Designing a minibinder for an ArsR family regulator

The target is a bacterial transcriptional regulator of the ArsR family, or possibly one domain of it. Its site is mostly helical, combining a stretch near the N-terminus with another near the C-terminus, and offers both hydrophobic and charged side chains.

Target sequence: METEENIERASRALKAMSHPLRLRILCTLGNKEVNVQDIVECVGTSQSNISQHLAILRDKGILASRKDANRVFYRVSDARTLRLIHMMQEVFCTAP

Starting binder, 92 residues in four helices: SDREFGIAILRELKQTLEELEESDEDTEEELEETAATIYIAIAAILLVAKEDEEIQSKAREAAAAAKKDTGKKALKKIIKILIKLIKKILAQ

All structures and binding effects here are computed, not measured. Each trial edits the running best, initially the starting binder, and is compared with it. Edited residues always belong to the binder.

1. Q: Ala36 rests on target Ser18, and Ala43 on target Met87 and Met88. Does changing Ala36 to Tyr and Ala43 to Arg sacrifice predicted binding strength? A: Yes, a great deal, and the edits are dropped. No reliable complex emerges. Both sites lie on the second helix, which probably sits too near the target for at least one of these large side chains.

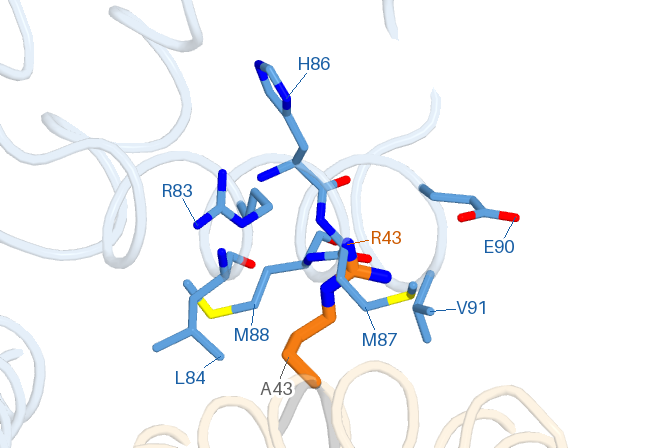
Ala43 to Arg, overlaid on the earlier pose near target Met87 and Met88, with the old side chain gray, the new one orange and target residues blue. Throughout, dashed lines are the polar contacts of just the one model drawn; the description keeps to bonds found in a majority of the models.

2. Q: Gln15 and Ile81 make no steady target contact. With Gln15 to Glu and Ile81 to Thr, is the variant predicted to bind more tightly than the running best? A: No, about as tightly, so it is not kept. Neither new residue engages the target, which likely explains the indifference, although binder Ala36 slips off target Ser18.

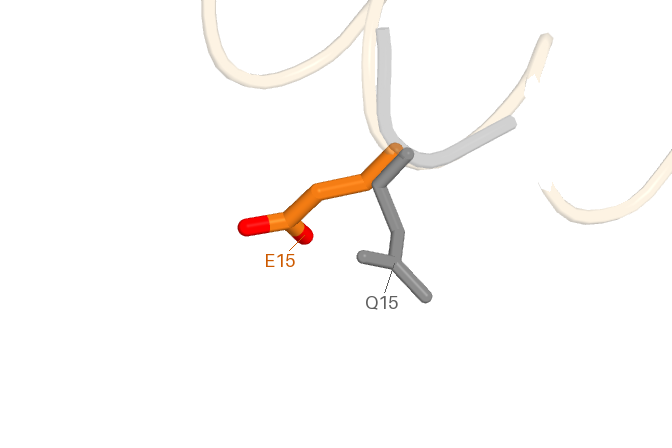
Gln15 to Glu, with no target residue near enough to draw.

3. Q: Ile9 packs against target Ala10 and Leu14, while Arg60 forms a salt bridge with target Glu90. Would Ile9 to Arg and Arg60 to Glu likely compromise the binder's hold? A: Yes, severely in the prediction, and both are discarded. The pose becomes uncertain. Burying a charge in a hydrophobic patch or facing an acid with another acid could each be responsible.

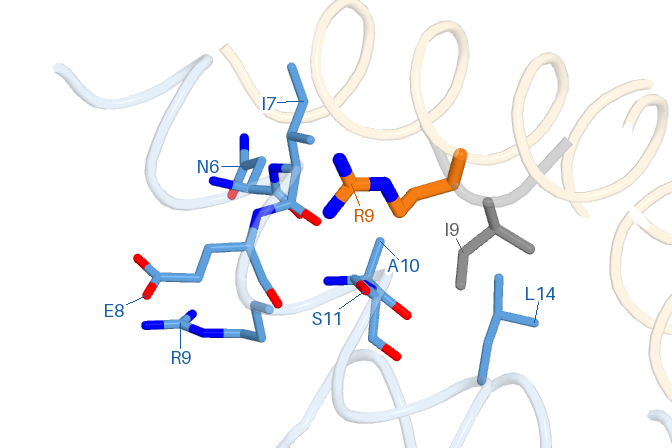
Ile9 to Arg, overlaid on the earlier pose beside target Ala10 and Leu14.

4. Q: Tyr39 lies against target Leu23 and Phe92, and Ala44 grazes target Leu84. Any binding penalty from Tyr39 to Trp and Ala44 to Gly? A: Yes, a penalty is predicted, and the running best stands. Trp39 keeps Phe92 but loses Leu23, while Gly44 still grazes Leu84. The larger ring may fit poorly, or glycine may loosen the helix.

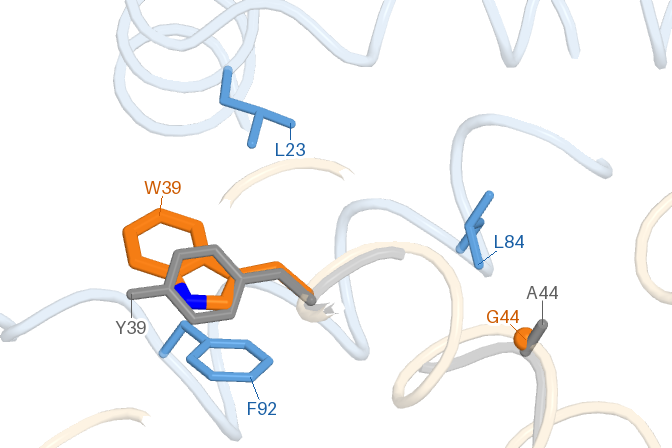
Tyr39 to Trp and Ala44 to Gly, with target Leu23, Leu84 and Phe92.

5. Q: Phe5 packs against target Arg9, Ala10 and Arg80, and Arg60 pairs with target Glu90. Are Phe5 to Leu and Arg60 to Trp harmful or helpful? A: Harmful, by the prediction, so neither stays. Leu5 meets target Ile7 and Arg80, and Trp60 leans on target Glu90 and Val91. The new packing apparently cannot repay the loss of the phenyl ring, the salt bridge, or both.

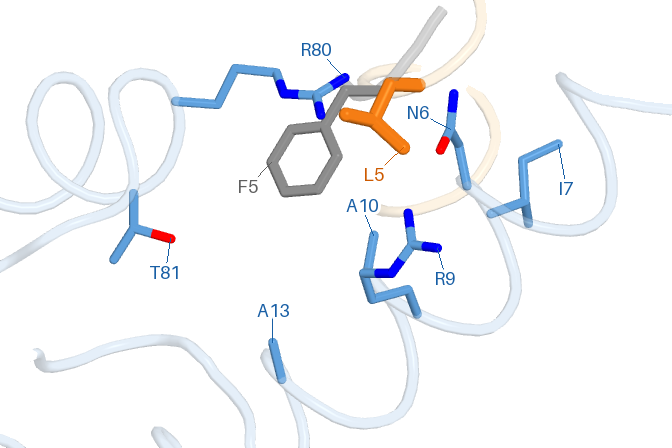
Phe5 to Leu, near target Ile7, Arg9, Ala10 and Arg80.

6. Q: Ile40 sits against target Met17 and Ser18, and Ala63 against target Phe92. Do Ile40 to Phe and Ala63 to Trp sacrifice computed binding strength? A: Yes, heavily, and they are dropped. The variant finds no dependable pose. Both edits put rings where smaller side chains already reach the target, so crowding is plausible.

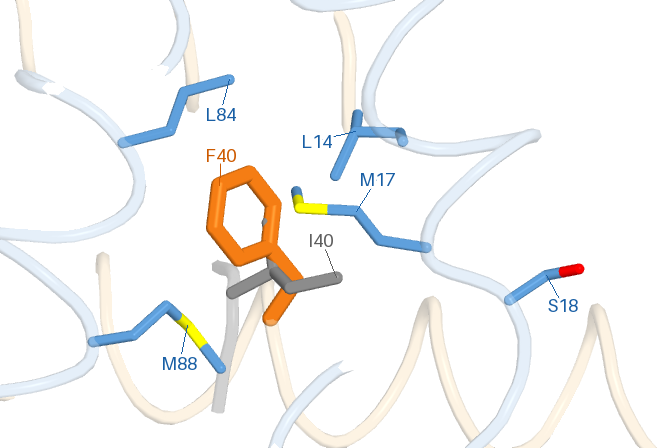
Ile40 to Phe, with target Leu14, Met17 and Ser18.

7. Q: Glu4 hydrogen-bonds to target Asn6 but lies near the like charge of target Glu2, and Ala63 touches target Phe92. With Glu4 to Asp and Ala63 to Gly, is binding modelled as tighter than in the running best? A: No, less tight, so the variant is set aside. Asp4 has no steady partner, Gly63 hardly reaches Phe92, and binder Arg60 loses its salt bridge. Removing the methyl group at 63 may unsettle the third helix, though Asp4 could contribute.

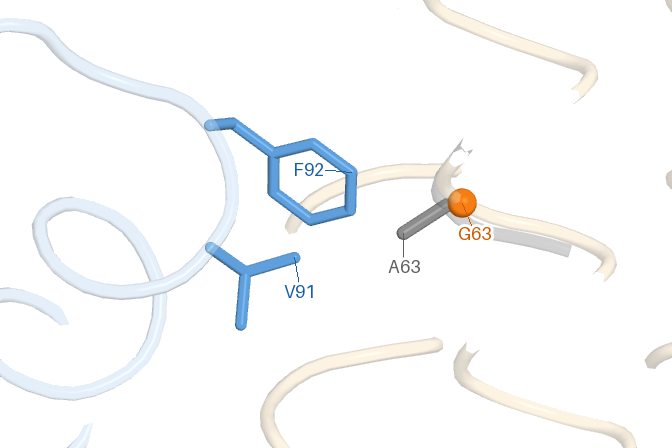
Ala63 to Gly, beside target Val91 and Phe92.

8. Q: Ala43 contacts target Met87 and Met88, while Leu47 covers target Arg83, Leu84 and Met87. Would Ala43 to Ser and Leu47 to Ser likely compromise the hold? A: Yes, a weaker hold is expected, and neither is kept. Ser43 adds target Val91, but Ser47 retains only Met87, and binder Ile42 and Leu46 lose their packing. Small hydroxyl side chains probably cover this greasy surface poorly.

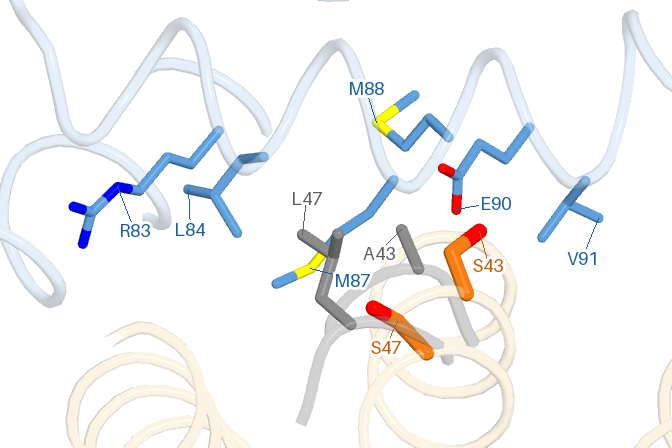
Ala43 to Ser and Leu47 to Ser, facing target Arg83, Leu84, Met87 and Met88.

9. Q: Ile9 touches target Ala10 and Leu14, and Tyr39 touches target Leu23 and Phe92. Any binding penalty from Ile9 to Val and Tyr39 to Lys? A: None; the prediction is a large bonus, and this becomes the running best. Val9 keeps Leu14, and Lys39 keeps both partners, presumably through its hydrocarbon stem. Binder Phe5 now reaches target Leu14, and binder Glu4 packs against target Asn6 and Ile7. Slimmer side chains may let the helices settle better, but the credit cannot be divided.

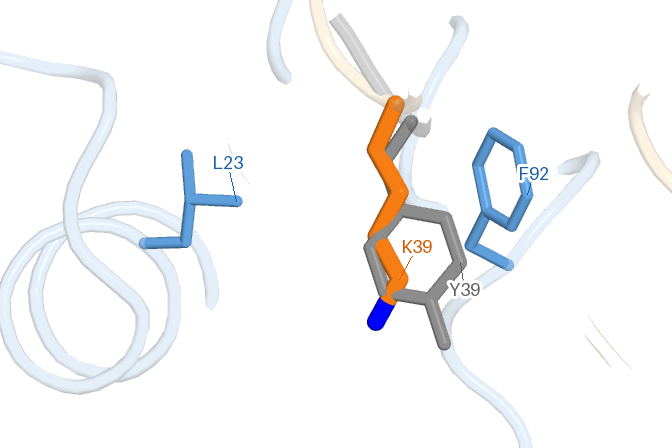
Tyr39 to Lys, with target Leu23 and Phe92.

10. Q: Phe5 now lies against target Leu14, Arg80 and Leu84, and Ala8 against target Ala10 and Ser11. Are Phe5 to Asp and Ala8 to Gln harmful or helpful? A: Harmful, as computed, and both are discarded. Asp5 forms a salt bridge with Arg80, which binder Asp2 gives up, and Gln8 meets target Ile7. Hydrophobic packing seems to be lost for a mere exchange of charge partners.

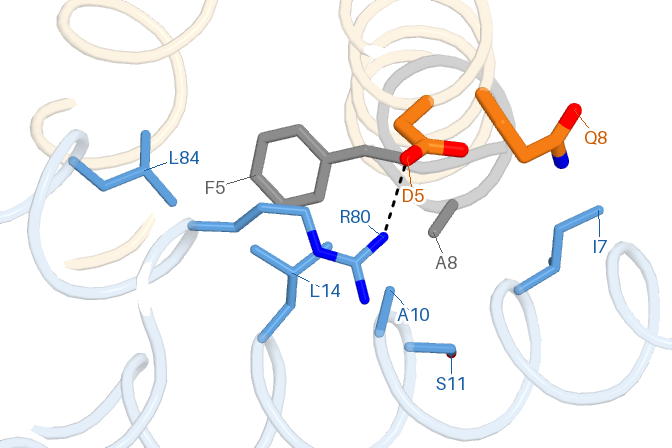
Phe5 to Asp and Ala8 to Gln, among target Ile7, Leu14, Arg80 and Leu84.

11. Q: Glu4 hydrogen-bonds to target Thr3 and Asn6 and touches target Ile7, while Ala36 meets target Ser18, His19 and Leu23. Do Glu4 to Arg and Ala36 to Ser sacrifice predicted strength? A: No, it is roughly preserved, and the running best stands. Arg4 lies along Thr3 and Ile7 without the hydrogen bonds, suggesting that they matter little. Ser36 keeps alanine's contacts, probably because it is nearly as small.

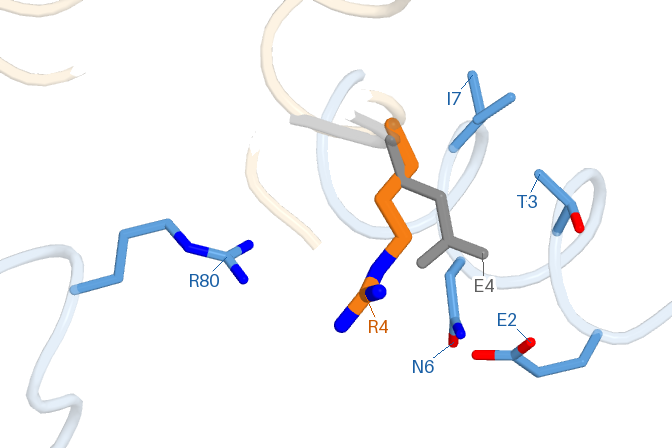
Glu4 to Arg, near target Thr3, Asn6 and Ile7.

12. Q: Glu4 engages target Thr3, Asn6 and Ile7, and Val9 touches target Leu14. With Glu4 to Asp and Val9 to Ala, is the variant expected to bind more tightly than the running best? A: No, about equally, so it is not adopted. Asp4 takes over the salt bridge to target Arg80 from binder Asp2 but approaches target Glu2, and Ala9 only brushes Leu14. Small gains and losses may cancel.

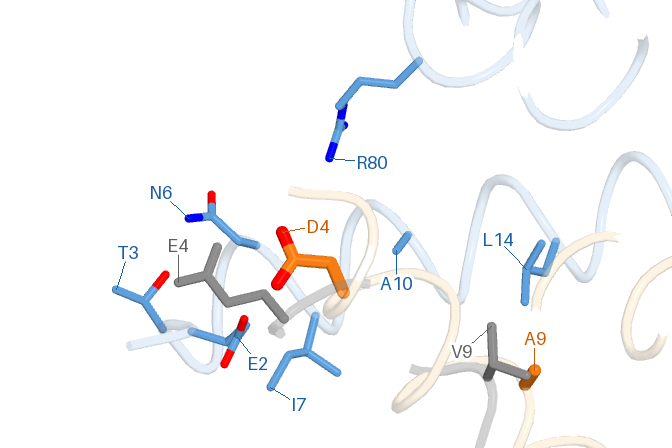
Glu4 to Asp and Val9 to Ala, with target Glu2, Asn6, Leu14 and Arg80.

13. Q: Phe5 contacts target Leu14, Arg80 and Leu84, and Lys39 contacts target Leu23 and Phe92. Would Phe5 to Glu and Lys39 to Phe likely compromise the hold? A: Yes, the modelled hold is far weaker, and the edits are dropped. Glu5 pairs with Arg80 but leaves the leucines, while Phe39 keeps lysine's partners. An acid again seems a poor substitute at 5, and restoring a ring at 39 may add to the cost.

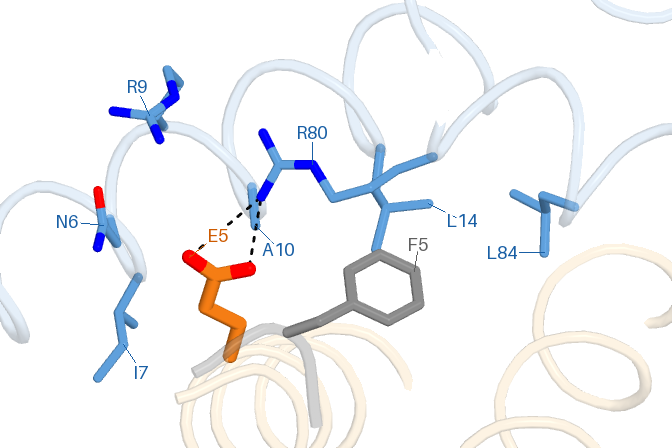
Phe5 to Glu, beside target Leu14, Arg80 and Leu84.

14. Q: Glu32 only brushes target Pro20, as Ala44 does target Leu84. Any binding penalty from Glu32 to Gly and Ala44 to Trp? A: None; a bonus is predicted, making this the running best. Both new residues remain marginal to the interface, so their own contacts do not explain it. Binder Phe5 gains target Met17 and binder Ile40 trades target Ser18 for Leu14, hinting at a favorable shift in packing.

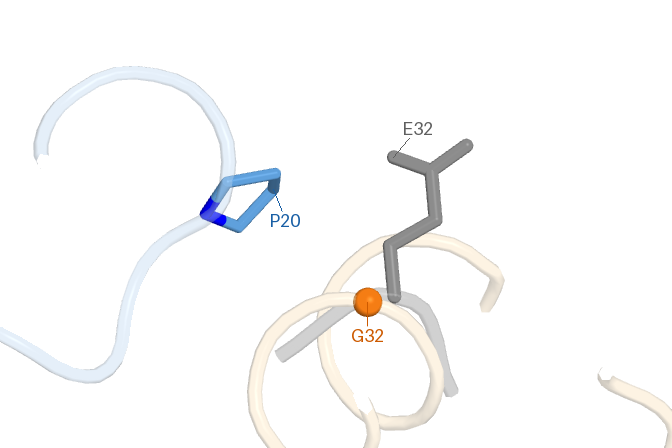
Glu32 to Gly, near target Pro20.

15. Q: Phe5 nestles among target Leu14, Met17, Arg80 and Leu84, while Lys39 meets target Leu23 and Phe92. Are Phe5 to Leu and Lys39 to Met harmful or helpful? A: Very harmful, the prediction says, so neither stays. Leu5 reaches only target Ile7 and Arg80, whereas Met39 preserves lysine's contacts. Leucine probably cannot fill the ring's place, though losing the charge at 39 may also matter.

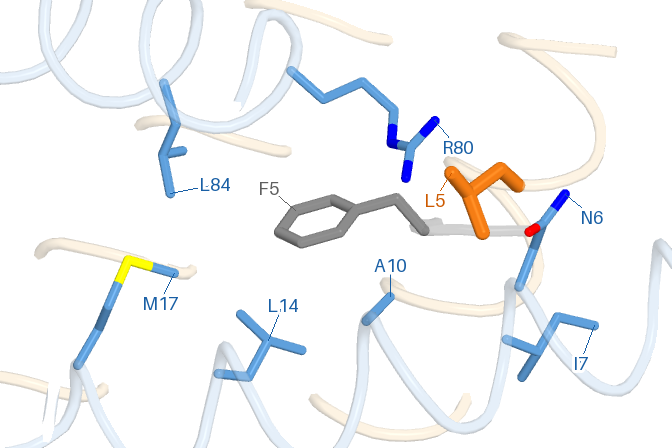
Phe5 to Leu, with target Ile7, Leu14, Met17, Arg80 and Leu84.

16. Q: Arg11 forms a salt bridge with target Glu4, and Lys67 hydrogen-bonds to the backbone of target Val91 while touching target Phe92. Do Arg11 to Lys and Lys67 to Arg sacrifice computed strength? A: No, it is about the same, and the running best stands. Lys11 merely grazes target Glu4 and Ile7, so that bridge appears dispensable. Arg67 repeats lysine's contacts, as suits another long, basic side chain.

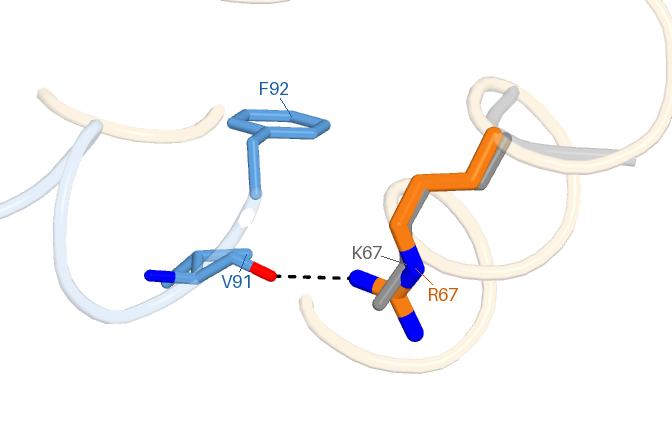
Lys67 to Arg, beside target Val91 and Phe92.

The overall best comes from trial 14 and carries Ile9 to Val, Tyr39 to Lys, Glu32 to Gly and Ala44 to Trp. It is predicted to bind far better than the start, with a confidently modelled interface.

Final sequence: SDREFGIAVLRELKQTLEELEESDEDTEEELGETAATIKIAIAWILLVAKEDEEIQSKAREAAAAAKKDTGKKALKKIIKILIKLIKKILAQ

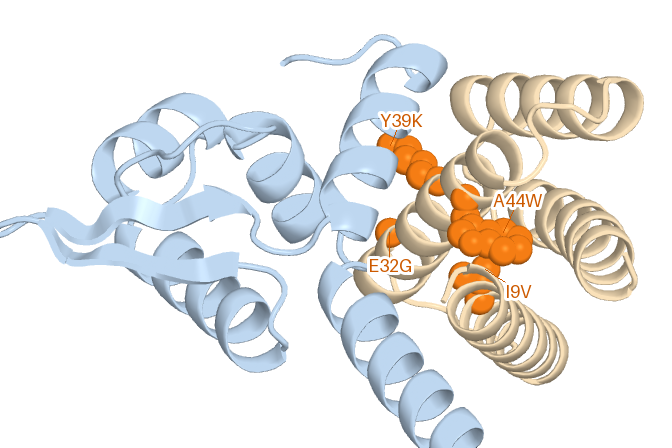
The final complex, with the target pale blue, the binder pale orange and side chains that differ from the start as orange spheres.

What does this target want? The predictions favor close hydrophobic packing, though paired edits leave each position's share uncertain. Binder Phe5 belongs among target Leu14, Met17, Arg80 and Leu84; every variant replacing it fares worse. A modest nonpolar residue suits binder position 9. On the second helix, they favor small residues at 36 and 43, aliphatic Ile40 and Leu47, and slender Lys39 against target Leu23 and Phe92. Binder Ile42, Ala63 and a long basic residue at 67 also meet Phe92, while Arg60 complements target Glu90. Binder positions 4 and 11 seem tolerant.

The predictions discourage large side chains at the snug binder positions 36, 40, 43 and 63, charges at 5 and 9, serine at 47, glycine at 63, and giving up Arg60.